The target is a bacterial S-adenosyl-L-methionine-dependent methyltransferase.

Target sequence: MNALTEILRARIAAEGPLPLDAYMRACLLDPAHGYYTTQTSIGAEGDFTTAPEISQMFGELLGLALAQSWLDQGRPAAFLLAELGPGRGTLMADILRATRAVPGFHEAAQILLVEASPRLREAQRARLAGHAPVWVDDLSDLPPLPLFLVANEFFDALPIRQFRRATGELWQERVVTATDAGLAPDWATPAPQAALDYRLGDTEAGDVVELSPEALAWAGRLGQHITRQGGVALIVDYGDARSFGDTFQALRHHGFADPFATPGQADLTAHVDFGELARAALPATATRLETQGVFLERLGITARAQALAKGLSGAALDAHVTAHRRLTHPEEMGTLFKILALTPPGQRPPPGLQPGLTP

Starting minibinder sequence: SEEFEEFAEEYADLLIELAELAKIKIPKKSNLTEGGDTEEERVEELQQSLKGLIIIARHNGADEDDIEELREEAEEALERYRQ

Backbone model:
Amino acid sequence: MNALTEILRARIAAEGPLPLDAYMRACLLDPAHGYYTTQTSIGAEGDFTTAPEISQMFGELLGLALAQSWLDQGRPAAFLLAELGPGRGTLMADILRATRAVPGFHEAAQILLVEASPRLREAQRARLAGHAPVWVDDLSDLPPLPLFLVANEFFDALPIRQFRRATGELWQERVVTATDAGLAPDWATPAPQAALDYRLGDTEAGDVVELSPEALAWAGRLGQHITRQGGVALIVDYGDARSFGDTFQALRHHGFADPFATPGQADLTAHVDFGELARAALPATATRLETQGVFLERLGITARAQALAKGLSGAALDAHVTAHRRLTHPEEMGTLFKILALTPPGQRPPPGLQPGLTP
Amino acid sequence: SEEFEEFAEEYADLLIELAELAKIKIPKKSNLTEGGDTEEERVEELQQSLKGLIIIARHNGADEDDIEELREEAEEALERYRQ
């Protein structure tokens, strides 16, 4: 039984069962034992692989979408080029390389990285050597500049609350309890949940819905700033237009694990509710939620992949073909991952995305 | 109100001075004062802008005494408005 399990068991004994968001926050962010506070690697050498680590084409196309949006908004002479949770810094590095030839773009950009982890900040500093990024903990205090931002697999790691529809208009909240063997999930006593009244019409007893108040706060901050100062936020993650079902999962050693067995030792995630992000970001306009595969194809990823393949053979060609398939194919990332952009009201959507209404 | 507009103008001038220390060009002064649905929301936006510019100014090596002087002037302007 690991140290964080014992700490959480003691906390439960003193305060009662933990809501899932409190459990998730402890597992990911506990100063001494949290996954993100103690983990030394993310991506290819860690517990999972993200799209930037699969192929540089992902970041290159996102970078060009950001640059085109900057052009569409009049090429502001100063703007924030930002990323939420940059990990190893690979995505921002690819964005910067792809946009190097865009006249005025690099000269106008102030790179801003939202990253709480000192260890990850050091990795990002090394990856972005030759650039001058600024690190902040959150979006509370931004200079009054247009914000051109990407969030890739950031929102899925924010703490969630989880509820099961009971009979009538009642919900049971997911909690974590102590057992002789460690920790186990349980359902709290049925109670009304006003925040879920809008879901009573599309759920039945036994259905599960997930909420993330922190994700809504992040989205609201983005929407407020973008509405007032301009810019665009590209949000890429796995999820749907509306939360449905139990999506809480743990990843360890490139495989799924029991989310309650090894607190602090696995990445914990849940699917993103893009409809709620869009609602929270009002009055900023959200584009139509689109699958990653369609988005990348509209930006020309297949033609670019074919061009790059002409210089490759053997194992290098096989890896390249595999990477392209992983990013785009419906059985891989192409449908599971979605993209939504937030823009100022009335702004033309970024390339690859369509004007939309909220989901 | 006329009192808010005087405050916002004074505060925006301080933000522009701070932006110069941060080596950032702000395209129009009106971008600093236009926004928010209420005067209190607009005050909050001005304060957030000040703090964000301080972060960048420090990063770019601006003189801390100069930053602190502008920060103090901005606080004084806000205090006068709220009285």

All structures and binding effects described here are inferred by computation, not observed in experiments.

## Design 1: positions 52 and 55

What do G52A and I55D do to the starting binder?

Prediction: A large loss, with no reliable binding pose. Both positions lie in the binder's third helix, where G52 grazes target D141, L142 and P143, and I55 rests on target V136. Alanine may crowd a tight spot, and aspartate puts a charge against a hydrophobic side chain. Either could be responsible.

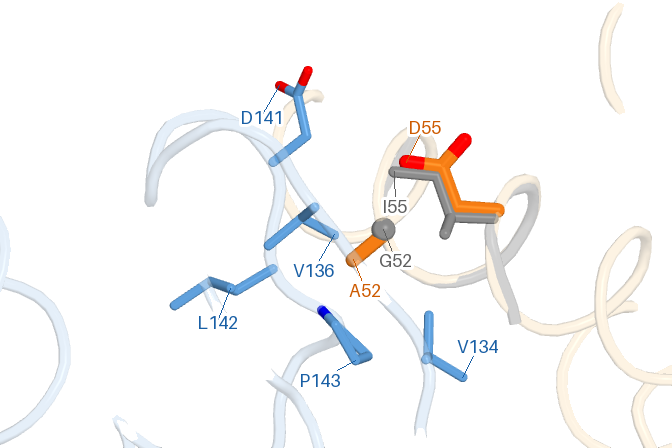
G52A and I55D laid onto the earlier pose near target V134, V136 and D141–P143, with old side chains gray, new ones orange and target residues blue. Here and below, any dashes link polar atoms that lie close in one sampled model; only those that persist from model to model count as bonds in the text.

## Design 2: position 45

How does E45L, in the third helix, compare with the start?

Prediction: The binder is more likely to bind, by the model. E45 both lies against target R228 and forms a salt bridge with it. Leucine gives up the charge pairing but keeps the packing, which suggests that covering arginine's hydrocarbon stem matters more here. This becomes the working design.

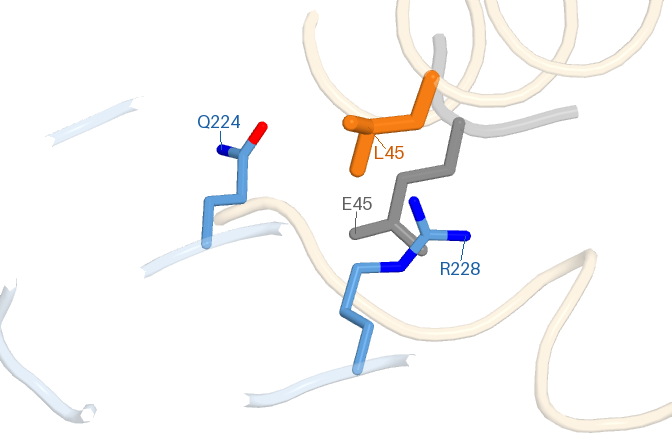
E45L beside target Q224 and R228.

## Design 3: positions 31 and 34

What happens when N31Q and E34K are added?

Prediction: The pair is expected to hurt. N31, in the binder's second helix, has a backbone hydrogen bond with target Q229, whereas glutamine only brushes R228 and Q229. Loop residue 34 goes from no steady contact to a backbone hydrogen bond with target R228. The trade appears poor, and neither mutation is kept.

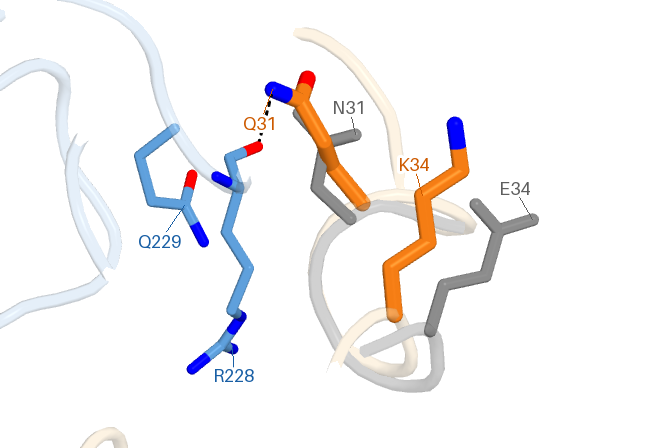
N31Q and E34K with target R228 and Q229.

## Design 4: position 60

What is the effect of N60Y?

Prediction: It is computed to be strongly unfavorable, leaving no dependable pose. N60, in the third helix, only just reaches target Q110. An aromatic ring may be too bulky here, though so light a contact offers little explanation.

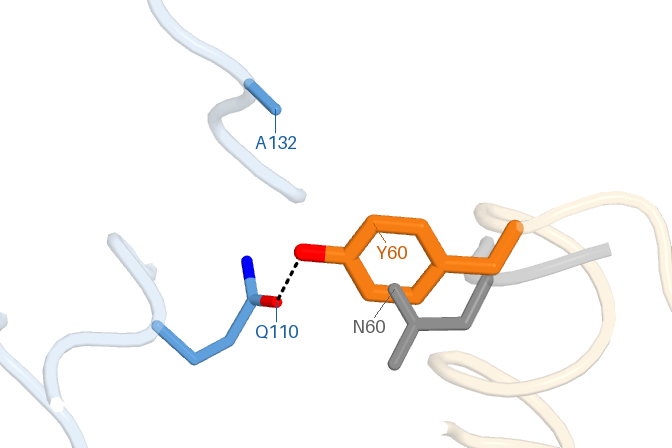
N60Y near target Q110 and A132.

## Design 5: positions 34 and 51

How does the binder fare with E34R and K51E?

Prediction: It is far less likely to bind, by the model, and it docks differently. K51, in the third helix, originally lies against target D141, so glutamate there could be repelled. In the new pose, E51 forms a salt bridge with target R304 but sits near the like-charged target E60, while R34 makes a backbone hydrogen bond with target R100. The two mutations' effects cannot be separated.

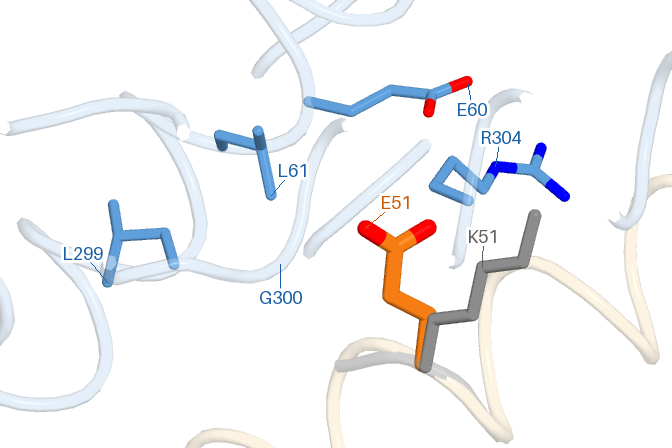
K51E with target E60, L61, L299, G300 and R304, the old binder laid onto the new pose.

## Design 6: position 52

What does G52K do by itself?

Prediction: It is expected to hurt badly, and no convincing complex forms. Glycine lets the binder's helix pass close to the target's D141–P143 loop. Lysine might seem a partner for D141, but there is probably no room for its long side chain.

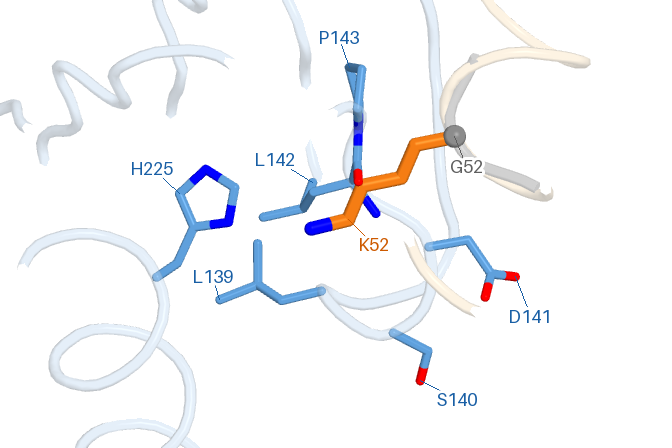
G52K laid onto the earlier pose, with target L139–P143 and H225.

## Design 7: position 56

What follows from I56A?

Prediction: A steep loss, with the binder's placement left uncertain. From the third helix, I56 bridges target Q110, V134 and P143. Alanine is likely too short to fill that largely hydrophobic space, pointing to I56 as an anchor.

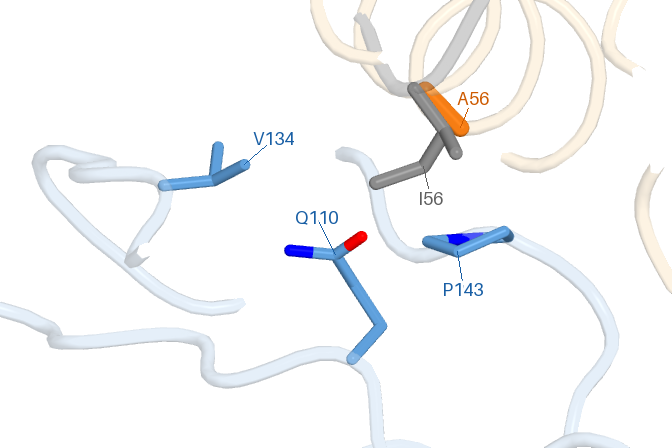
I56A laid onto the earlier pose, with target Q110, V134 and P143.

## Design 8: positions 31 and 52

How do N31L and G52A work together?

Prediction: They are computed to be highly unfavorable, with no trustworthy pose. Leucine puts a nonpolar group beside target Q229, and alanine adds a methyl facing target D141–P143. Both designs containing G52A fare poorly, but neither tests it alone.

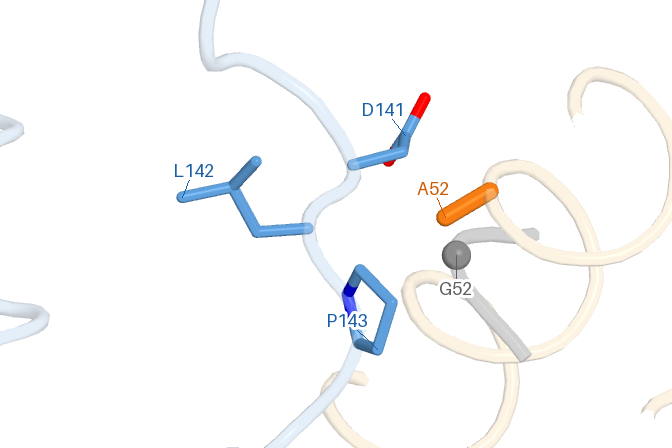
G52A facing target D141, L142 and P143.

## Design 9: position 45

What does L45W change?

Prediction: Binding is expected to suffer. Tryptophan leaves target R228 and settles against P144, H225 and Q229. Binder G35 gains a backbone hydrogen bond with R228 and binder I55 packs against target V136, but binder L53 loses target P143. The big ring seems to shift the fit, so leucine stays.

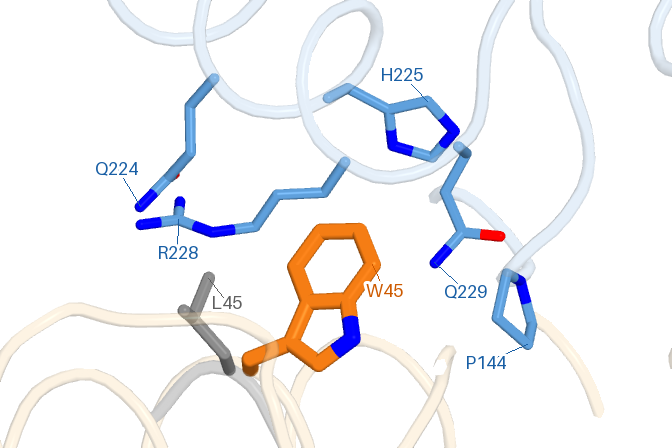
L45W among target P144, Q224, H225, R228 and Q229.

## Design 10: position 31

What comes of N31D alone?

Prediction: A large loss, without a credible pose. Aspartate has nearly the shape of the asparagine at the hydrogen bond with target Q229, but is charged and lacks the amide's donor group. That may matter, although the contacts do not explain so big an effect.

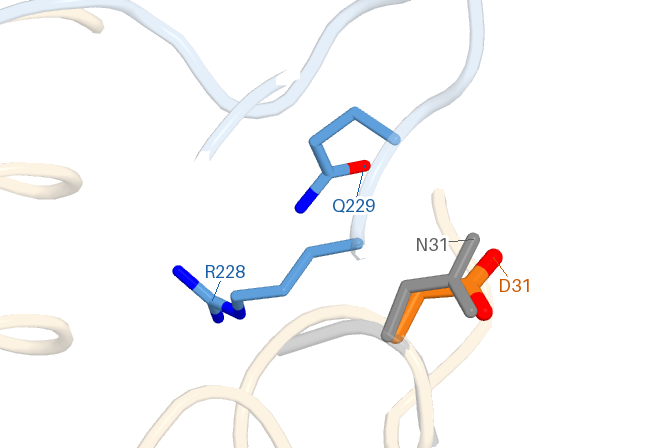
N31D laid onto the earlier pose, beside target R228 and Q229.

## Design 11: position 34

How does the binder's loop respond to E34P?

Prediction: Binding is computed to be essentially unchanged. E34 has no steady partner in the working design, and proline merely skims target R228. The loop appears to tolerate the stiffer residue, but the mutation is not carried forward.

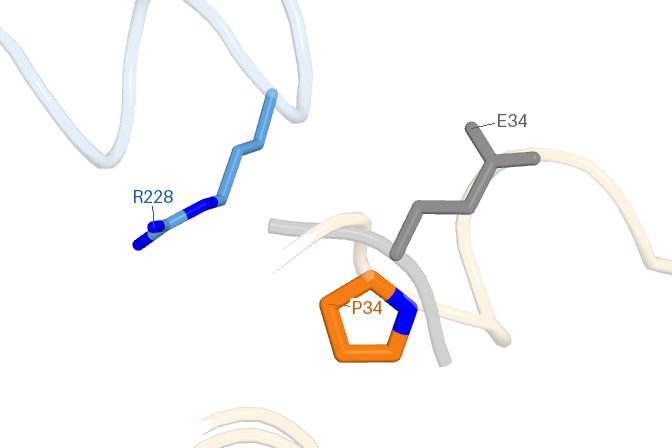
E34P near target R228.

## Design 12: positions 49 and 53

What do S49N and L53V do in the third helix?

Prediction: Binding becomes much less likely, by the model, and no clear pose emerges. S49 sits against target P144, and L53 covers P143 and P144. Asparagine could crowd these proline rings, while valine is shorter than leucine and less suited to a helix. Either or both may disrupt the fit.

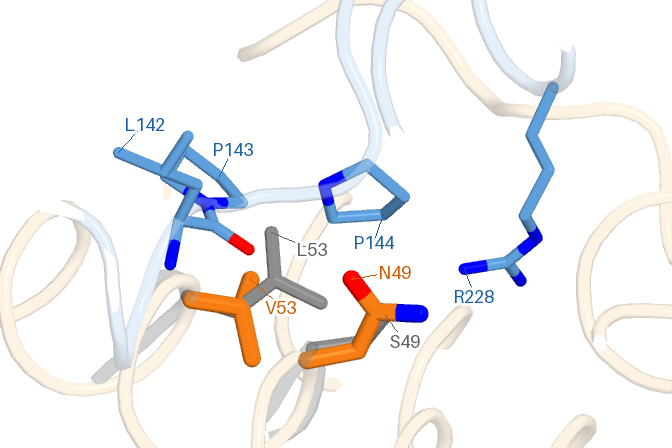
S49N and L53V laid onto the earlier pose, with target L142, P143, P144 and R228.

## Design 13: positions 24 and 32

What is the result of I24V with L32F?

Prediction: The pair is expected to hurt severely, and the binder finds no secure position. Loop residue I24 contacts target L145, and L32, in the second helix, contacts target P144. Both replacements stay hydrophobic, one smaller and one larger, so shape probably matters at one or both sites.

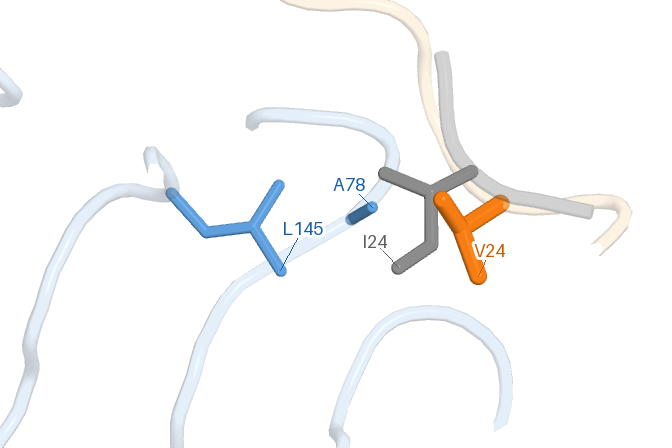
I24V laid onto the earlier pose, near target A78 and L145.

## Design 14: positions 31 and 48

How do N31S and Q48S affect the working design?

Prediction: A gain. S31 hydrogen bonds with target Q229, replacing the earlier backbone bond. In the third helix, residue 48 gives up a hydrogen bond with target R221 and lightly touches S140, D141 and L142. Binder P27 picks up target P146, while binder I56 loses target Q110. Smaller side chains may let the binder seat better, though neither mutation can be credited alone. Both join E45L in the working design.

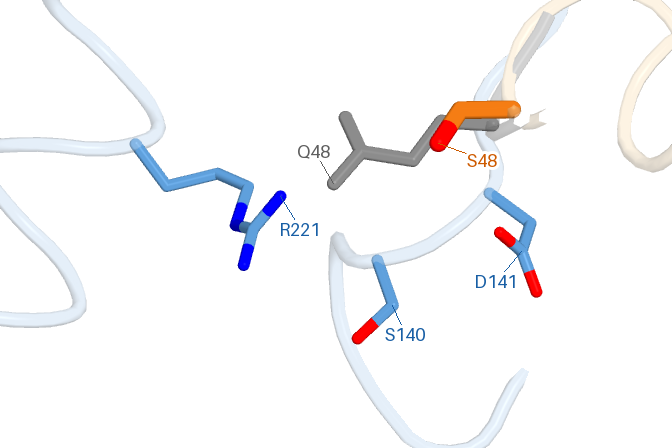
Q48S near target S140, D141 and R221.

## Design 15: positions 27 and 51

What happens with P27L and K51R?

Prediction: They are computed to be very unfavorable, yielding no reliable pose. Loop residue P27 nestles against target P76 and P146, and leucine would change both that fit and the loop's rigidity. Arginine keeps a positive charge beside target D141 but is bulkier than lysine. Which matters more is unresolved.

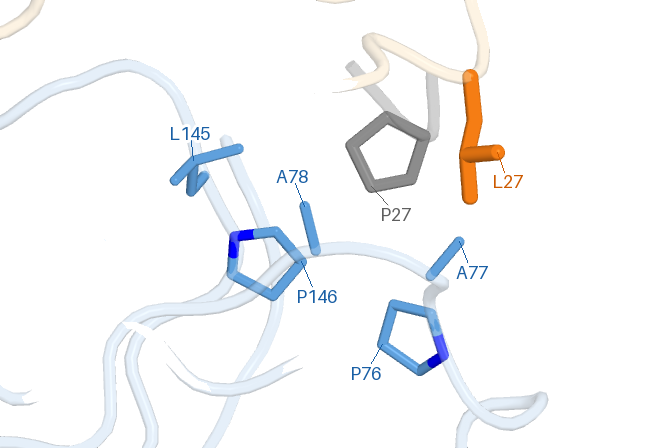
P27L with target P76, A77, A78, L145 and P146.

## Design 16: position 32

What does L32E do?

Prediction: The binder is less likely to bind, by the model. L32 lies on target P144, while glutamate makes no lasting contact, probably because a charge suits the nonpolar ring poorly. Binder I26 moves onto P144 and binder D37 forms a salt bridge with target R228. However, binder I24, P27 and S31 lose their respective contacts with target L145, P146 and Q229. Leucine is retained.

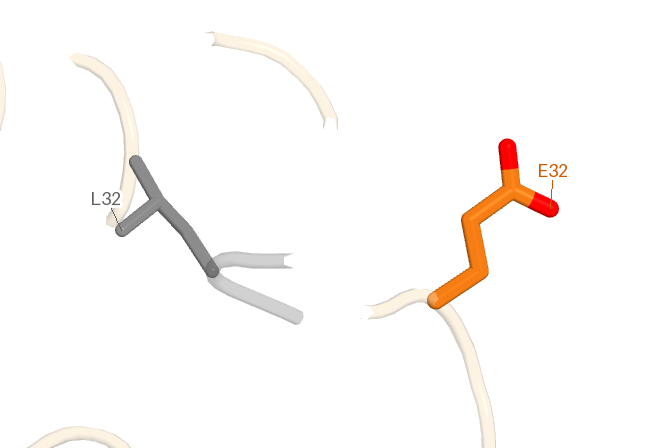
L32E with the old binder laid onto the new pose and no target residue close enough to draw.

## What this target wants

The best overall is design 14, carrying N31S, E45L and Q48S. It has a confidently modelled interface and a large predicted gain over the start.

Final sequence: SEEFEEFAEEYADLLIELAELAKIKIPKKSSLTEGGDTEEERVELLQSSLKGLIIIARHNGADEDDIEELREEAEEALERYRQ

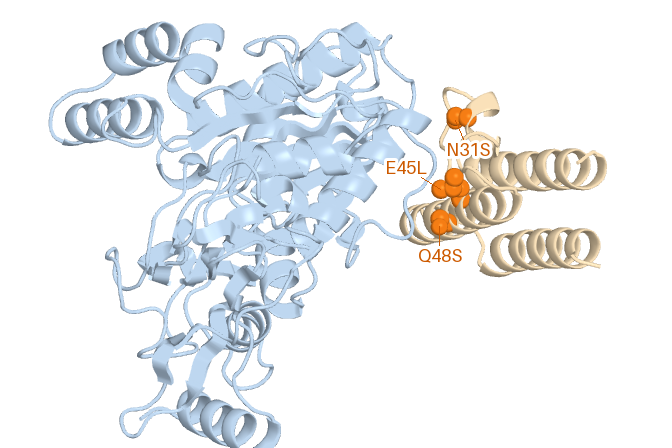
The final complex, with the target pale blue, the binder pale orange and side chains that differ from the start as orange spheres.

The predictions favor closely fitted hydrophobic coverage of the target's P143–P146 loop and nearby V134. Binder I56 spans V134 and P143, L53 covers P143 and P144, L32 and the small S49 meet P144, I24 meets L145, and P27 meets P76 and P146. Single mutations support a substantial nonpolar side chain at 32 and 56, while the evidence for 24, 27, 49 and 53 comes from pairs.

Around this core, the model prefers leucine at binder position 45 against target R228, and serines at 31 and 48 as a pair, with S31 bonding to target Q229. It retains binder K51 beside target D141, glycine at 52, and H59, which packs against target A132 and V134 and bonds to the A132 backbone. Binder position 34 reaches target R228 through a backbone hydrogen bond and tolerated proline in an earlier design.

In the binder, the predictions argue against bulk at 52 and 60, tryptophan at 45, acidic residues at 31 and 32, and trimming I56 to alanine.